The target was a DinB family protein from Actinomycetes.

Target sequence: MASPGPVTRDLLETFDDVHSRTFACLDGLTDTEYLWEPVASCMTLRADTNGVFRADPRPAGDVRPAPFTTIAWRIWHIGADCLRGYGRFFEDESQSGDRHLWPGTATEGIQMLADDWSRFRNRVEALGDDRLLQPIGPRAGAYGHESYLLLALHALDEAAHHGAELGVLRDLYHHGFAA

Starting antibody Fv (VH and VL, each numbered sequentially): VH: QVQLQQSDAELVKPGASVKISCKASGYNFDDEDAHWAKQKPEQGLEWIGYIDLDYDEIKYNEKFKGKATLTADKSSSTAYMQLNSLTSEDSAVYFCKREDHEHWGQGTTLTVSS VL: DIQMTQSPASLSVSVGETVTITCRASENIKKRVAWYQQKQGKSPQLLVYAAPNLVDGVPSRFSGSGSGTQYSLKINSLQSEDFGSYYCQHESKDYLTFGGGTRLEIK

In silico complex, binder last:
Amino acid sequence: MASPGPVTRDLLETFDDVHSRTFACLDGLTDTEYLWEPVASCMTLRADTNGVFRADPRPAGDVRPAPFTTIAWRIWHIGADCLRGYGRFFEDESQSGDRHLWPGTATEGIQMLADDWSRFRNRVEALGDDRLLQPIGPRAGAYGHESYLLLALHALDEAAHHGAELGVLRDLYHHGFAA
Amino acid sequence: QVQLQQSDAELVKPGASVKISCKASGYNFDDEDAHWAKQKPEQGLEWIGYIDLDYDEIKYNEKFKGKATLTADKSSSTAYMQLNSLTSEDSAVYFCKREDHEHWGQGTTLTVSS
Amino acid sequence: DIQMTQSPASLSVSVGETVTITCRASENIKKRVAWYQQKQGKSPQLLVYAAPNLVDGVPSRFSGSGSGTQYSLKINSLQSEDFGSYYCQHESKDYLTFGGGTRLEIK
């Protein structure tokens, strides 16, 4: 087994640090906290008549202030919306299925995030330094001129940014915030 | 295999409206933007706009606001473009295209005859 | 809005010649340029993306180049099947702009 090149190594080590902090932050998350709405009219997961939970779509256009969200929606956003969604930029990725489906329980939601995270990590690791530095290509539409490295850095930025938001939301919940 | 199948050529009178369809297959239609373009021989290609099926967002080239209306039916994987208040300047070939730039519909010829 | 000025508008050349088509952007577009070929009555076909990158299966006699505001498509040793129209395109996250096109005709 060859060691990863230095770009891949440093990228994945940082990605693993963000992973560790995010999942430590989610330790002990209950279903009540997972679906807690800090303010009225949050974006969240909603059950259909069959009990299947789906994440609310983001609002169209330039809505200000941006709608607030539950922890469950943020976890979905990192996992299925970002990390799984970016999977379509990798070769032979024929992604099907509804990316808005997400577990209604904290335990299952955290596990699905871990699976999406591991899958994306493995794709980045498999590219290696040389491919990381190359354009993604036409499959990525407007982003096709960007490198896989830029995609991975964007994913890292999204994961770190929204992982920190989970921490703040949990702190608000545990301090008894009510808007 | 990816396919974008557009509706048949249209011959219409000035002042009418027309709705052109683009049926997609072979990829996850709901995860991507569907784009439309107009081509007149003397004016080349012009981008009309896109509809983002994931976020239900629509963007138009300013030139086509009020002229074109983009919609989609996710259940049939079909994008639509309606053109209103037709004049001879709207006579052109209209293409739908996938956001990957490699897959285009075959084109729909619109003739607006006086 | 970014403007894409493509030149020449038409070009009459013989098989075997080398041609260069240029596209000038109104501002730095950071190599976010694609090039298309279109045969009469057909849909555009992507040749080049992200400035110099040739799409798989496109003959190596085609090449893209440029940076900043100046971009070119070069066709070495023109073949009879290369006649048709050529377009540059810039794409940002929310917007696409095509160049005016170049009609390449047999002399």

All structures and effects on binding were predicted by computation, not measured.

VL K93Q changed a CDR-L3 lysine whose contacts were unknown, since the starting design could not be placed reliably on the target. In the model, it made the binder less sticky. The mutant's position was also uncertain, so no contact explained the loss.

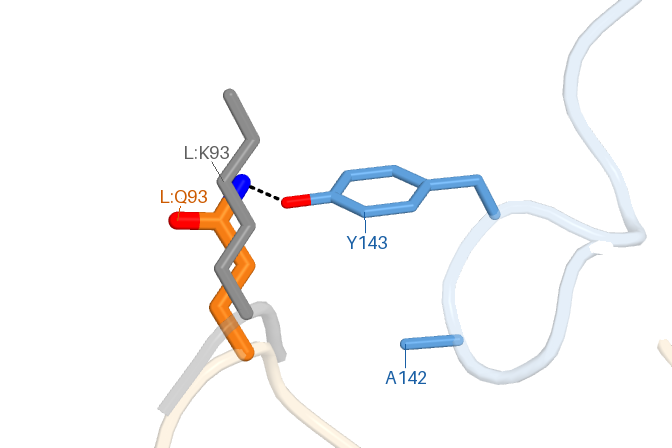
VL K93Q near target Ala142 and Tyr143, with the old side chain gray, the new one orange and the target blue. These views use one predicted model apiece and draw its polar contacts as dashes; some don't hold up in repeat predictions, and the text doesn't count them.

VH H101Y + VL N53L + VL E91M replaced three polar residues, again with no known contacts. Binding was expected to increase, and this mutant became the current lead. VH Tyr101 now lay against target Gly141, VL Leu53 against Pro135 and VL Met91 against Ala142. These small, nonpolar target residues probably suited greasier partners, though no single change could be credited.

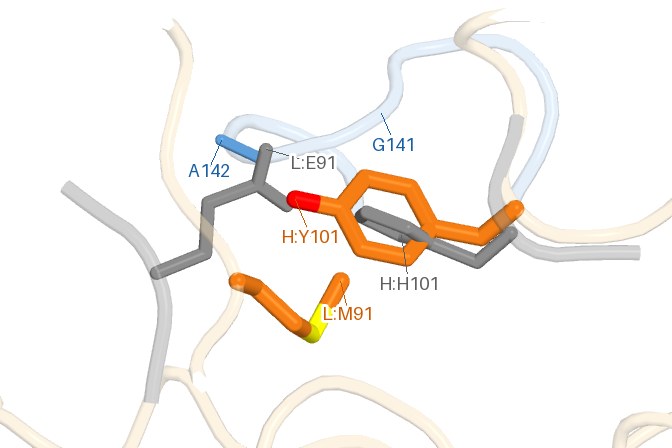
VL E91M and VH H101Y with target Gly141 and Ala142.

VH E102I changed a CDR-H3 glutamate resting on target Pro138. It raised the predicted affinity and was carried forward. Isoleucine kept that contact, probably covering the proline ring without the cost of burying a charge. Elsewhere, VH Asn28 gained contact with target Gln95 and hydrogen bonds to the Ser94 and Ser96 backbone.

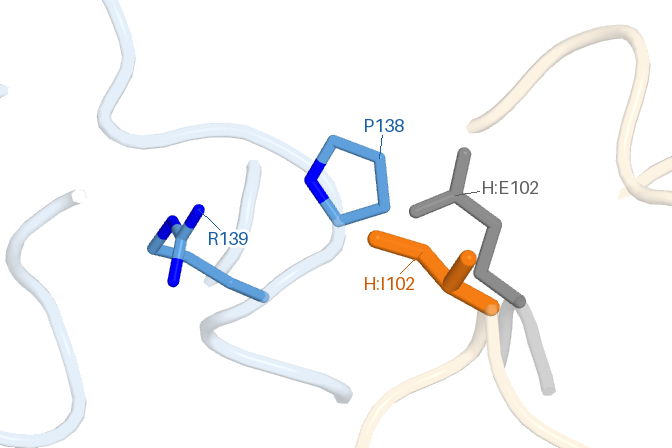
VH E102I with target Pro138 and Arg139.

VL V33L + V55Y changed Val33, which had no stable target contact, and Val55, which grazed target Pro138. According to the model, binding increased, and both were kept. Leu33 stayed out of contact, while Tyr55 and VH Tyr101 now pressed on Pro138. VL Met91 reached target Gly141, and VL Tyr49 left Gly144. Aromatic rings pair well with proline, making Tyr55 the likelier contributor.

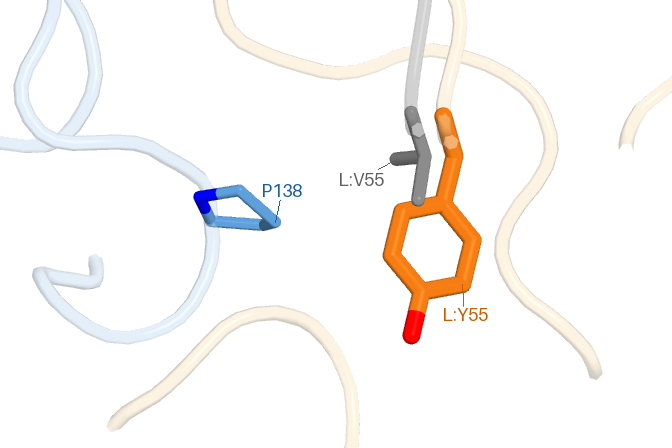
VL V55Y with target Pro138.

VH E99Q neutralized a CDR-H3 residue at the fringe of target Arg139 and Gly141. The predicted association stayed about level with the current lead, which was retained. Glutamine only brushed Gly141, suggesting that this peripheral charge mattered little.

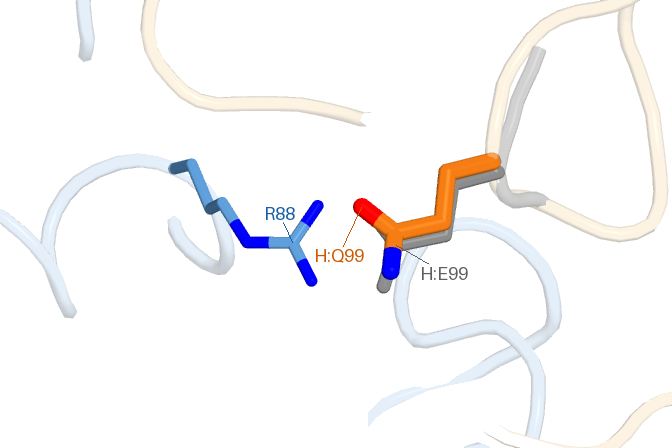
VH E99Q with target Arg88.

VH D100N changed an aspartate lying against target Arg139. The modelled binder was about as sticky as before, and the change was not kept. Asparagine made the same contact, so shape probably mattered more than charge. VH Tyr27 gained target Glu93, while VL Arg32 lost His145.

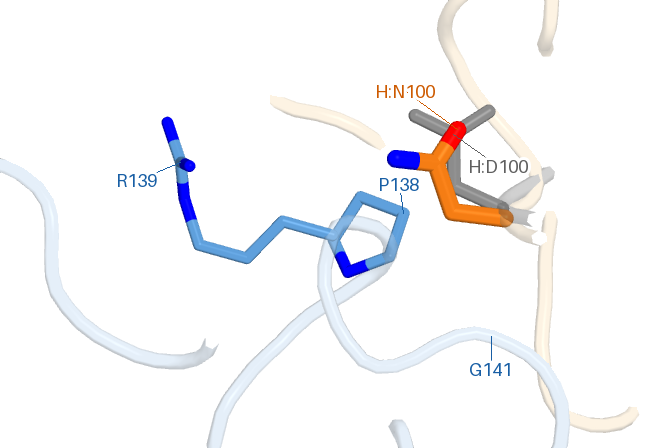
VH D100N with target Pro138, Arg139 and Gly141.

VH N28S + VH D100H + VL Y49A + VL K93Y changed four contacting residues. Asn28 touched target Gln95 and bonded to the Ser96 backbone, Asp100 met Arg139, Tyr49 covered Gly137 and Pro138, and Lys93 lay against Tyr143. Binding was expected to fall sharply, and the mutant was dropped. No reliable complex emerged. Removing the ring over Pro138 was one plausible cause among several.

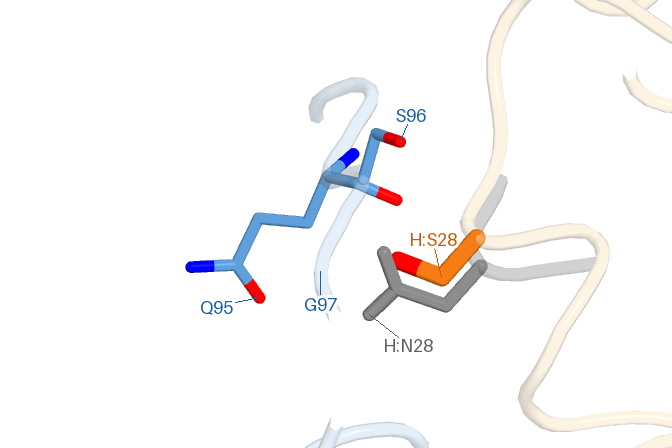
VH N28S laid onto the current lead's pose, with target Gln95, Ser96 and Gly97.

VH G26N + VH D31Y + VH D100Y + VL M91W enlarged four residues. Gly26 skimmed target Glu93, Asp31 formed a salt bridge with Arg99, Asp100 touched Arg139, and Met91 covered Gly141 and Ala142. Predicted affinity fell greatly, and the current lead stood. The binder could no longer be placed with confidence, perhaps because of crowding or the lost salt bridge.

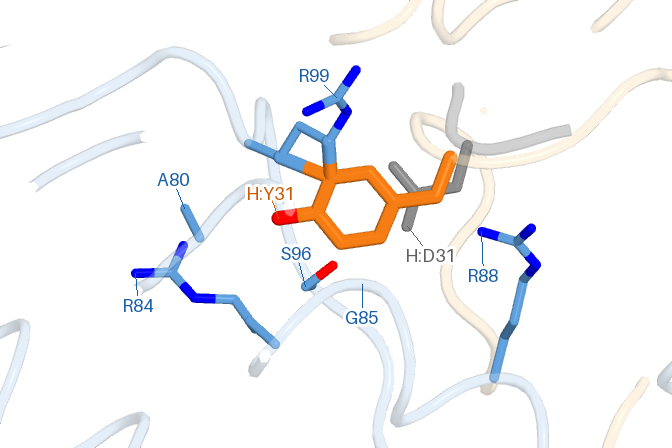
VH D31Y with target Arg84, Arg88, Ser96 and Arg99.

VH N28T + VH D56G + VL R32K + VL K93D included one residue without stable contacts, Asp56. Asn28 held target Gln95 and Ser96, and Lys93 touched Tyr143. Arg32 lay against Ala142 and His145, bonded to the Ala142 backbone and formed a salt bridge with Glu146. The model showed decreased binding, so the mutant was set aside. Thr28 kept only the Ser96 bond, Lys32 merely grazed Ala142, and VH Asp30 came near the like-charged target Asp98. These costs apparently outweighed a new hydrogen bond from Asp93 to Tyr143.

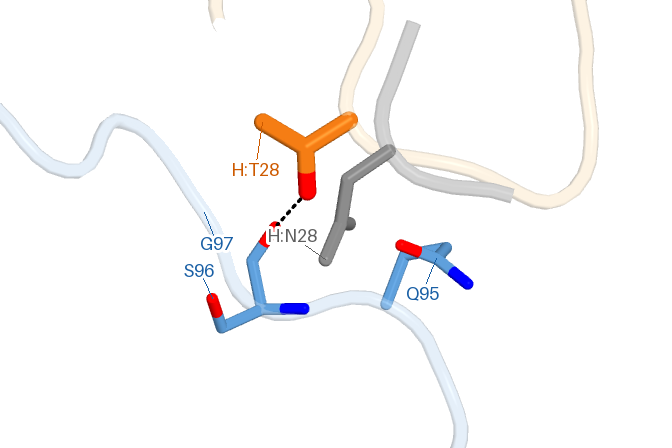
VH N28T with target Gln95, Ser96 and Gly97.

VH D54S + VH Y101K + VH I102V + VL L53M changed residues on two target patches. Asp54 formed a salt bridge with target Arg99, though close to Asp81. Tyr101 covered Pro138 and Gly141, bonding backbone to backbone with Pro138, while Ile102 met Pro138 and Arg139, and Leu53 met Pro135. The predicted association was far weaker, and nothing was kept. With no dependable pose, the lost salt bridge and a lysine on a nonpolar patch could only be suspects.

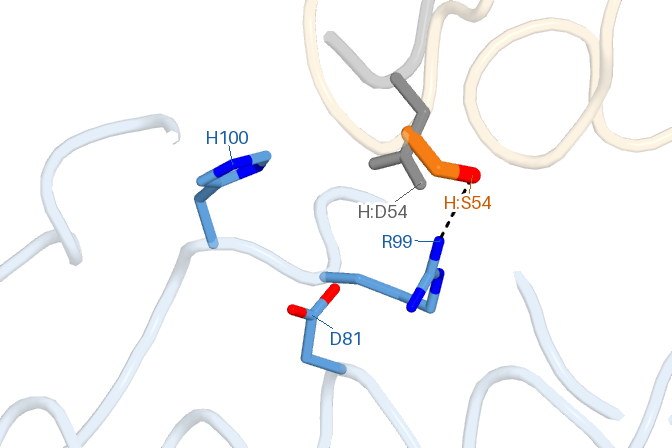
VH D54S with target Asp81, Arg99 and His100.

VL S92T changed a CDR-L3 serine in light contact with target Ala142. It left the modelled binder about equally sticky and was not adopted. Threonine's contact was just as marginal, so its extra methyl group apparently added little. VH Glu32 gained a salt bridge with target Arg88, while VL Lys93 lost Tyr143.

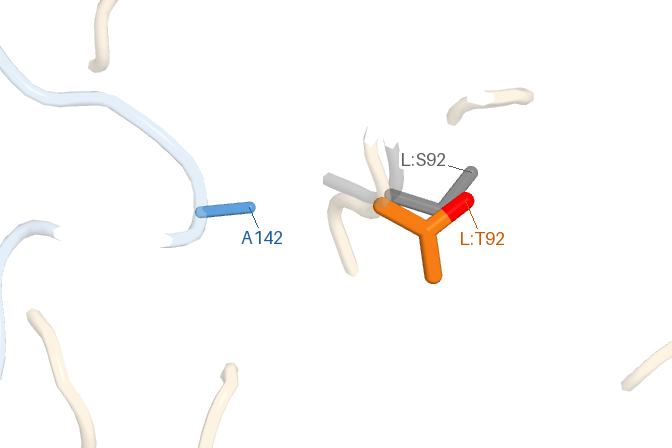
VL S92T with target Ala142.

VH N28T + VL R32Y + VL A51V changed Asn28, on target Gln95 and Ser96, and Arg32, on Ala142, His145 and Glu146, along with the noncontacting Ala51. Binding was expected to decrease, leaving the current lead in place. Thr28 again lost Gln95, Tyr32 retained only His145, and Val51 made no stable contact. The lost contacts may have gone uncompensated, though their separate effects were unclear.

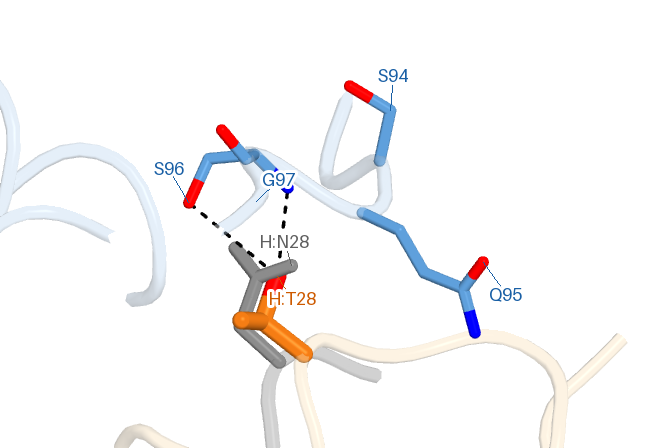
VH N28T with target Ser94, Gln95, Ser96 and Gly97.

VH E32W + VH A34I + VL R32Y + VL S92T changed two CDR-H1 residues lacking stable contacts, along with Arg32 (on target Ala142, His145 and Glu146) and Ser92 (grazing Ala142). Predicted affinity rose, and this became the current lead. VH Trp32 lay against target Arg88, Phe89 and Ala140, and VH Asp31 also met Arg88. VL Tyr32 held only His145, and Ile34 and Thr92 had no stable contacts. Since S92T alone had been neutral and R32Y had appeared in a losing mutant, the broad tryptophan ring was the likeliest source of the gain.

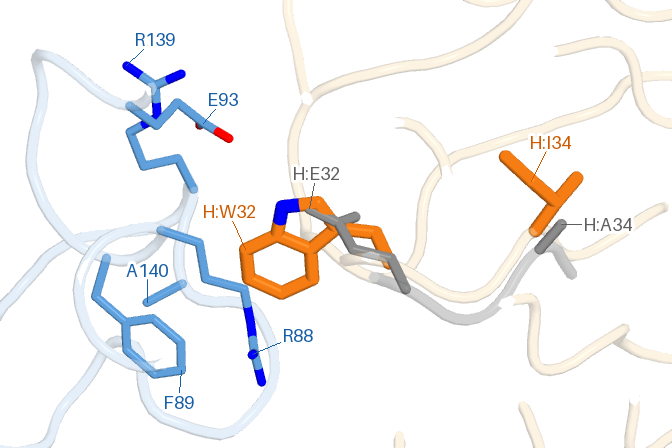
VH E32W and A34I with target Arg88, Phe89, Glu93, Arg139 and Ala140.

VH N28Y + VH R98Y + VL Y49L changed Asn28, now bonded to the target Gly97 backbone, Arg98, which formed a salt bridge with Glu93 while sitting near Arg139, and Tyr49, over Gly137 and Pro138. According to the model, binding dropped steeply, and the mutant was discarded. Tyr28 touched target Gln95, Gly97 and Asp98 without the hydrogen bond, Tyr98 lost contact, and Leu49 met Pro138 and Gly144. VH Tyr101 also lost its backbone bond to Pro138. The added packing probably could not replace these polar anchors.

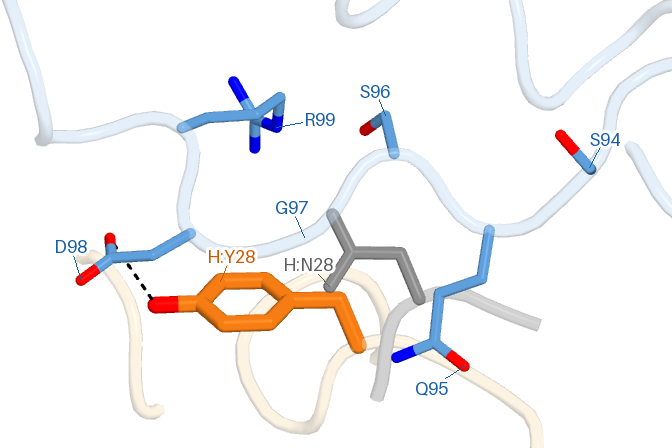
VH N28Y with target Gln95, Ser96, Gly97 and Asp98.

VH D52N + VH Y101M + VL K93D changed Tyr101, on target Pro138 and Gly141, and two residues then without stable contacts. The predicted association was stronger than the current lead's, and all three were kept. Met101 preserved those contacts and the backbone bond while reaching target Gly144 and His145. Asn52 stayed out of contact, and Asp93 only brushed Ala142. VH Asp31 gained a hydrogen bond to target Ser96, and VL Tyr32 reached Glu146. Flexible, nonpolar methionine may have followed this surface better than a rigid ring, though it was never tested alone.

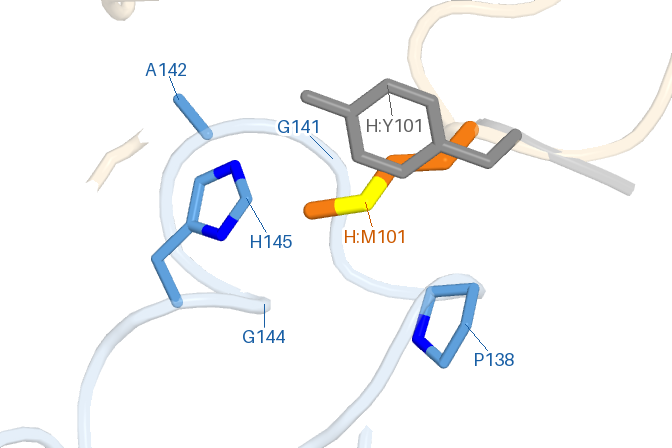
VH Y101M with target Pro138, Gly141, Ala142, Gly144 and His145.

That mutant was the best overall, with a confidently modelled interface and far better predicted binding than the starting design.

Final sequence: VH: QVQLQQSDAELVKPGASVKISCKASGYNFDDWDIHWAKQKPEQGLEWIGYINLDYDEIKYNEKFKGKATLTADKSSSTAYMQLNSLTSEDSAVYFCKREDMIHWGQGTTLTVSS VL: DIQMTQSPASLSVSVGETVTITCRASENIKKYLAWYQQKQGKSPQLLVYAAPLLYDGVPSRFSGSGSGTQYSLKINSLQSEDFGSYYCQHMTDDYLTFGGGTRLEIK

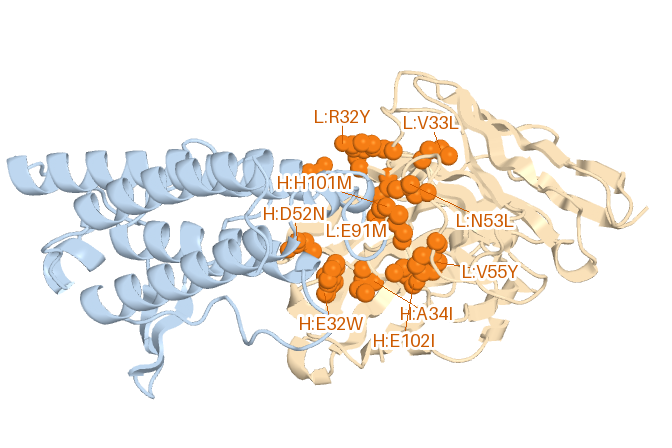
The final complex, with the target pale blue, the binder pale orange and side chains differing from the start as orange spheres.

The predictions favored nonpolar cover over the target stretch from Pro135 to His145. Pro138 was central, surrounded by VH Met101 and Ile102 and VL Leu46, Tyr49 and Tyr55. VL Leu53 covered Pro135, VL Met91 covered Gly141 and Ala142, VL Tyr32 met His145 and Glu146, and VH Trp32 lay on Phe89 and Arg139. Beside this patch, the model favored polar anchors: acidic VH Asp31 and Asp54 for target Arg99, basic VH Arg98 for Glu93, and VH Asn28 for the Ser96 backbone. Conservative changes at VH 99, VH 100 and VL 92 made little predicted difference. The results argued against charges on the nonpolar patch and, less firmly because these changes came in groups, against removing the anchors, shrinking VL Tyr49 or putting rings at VH 100 and VL 91.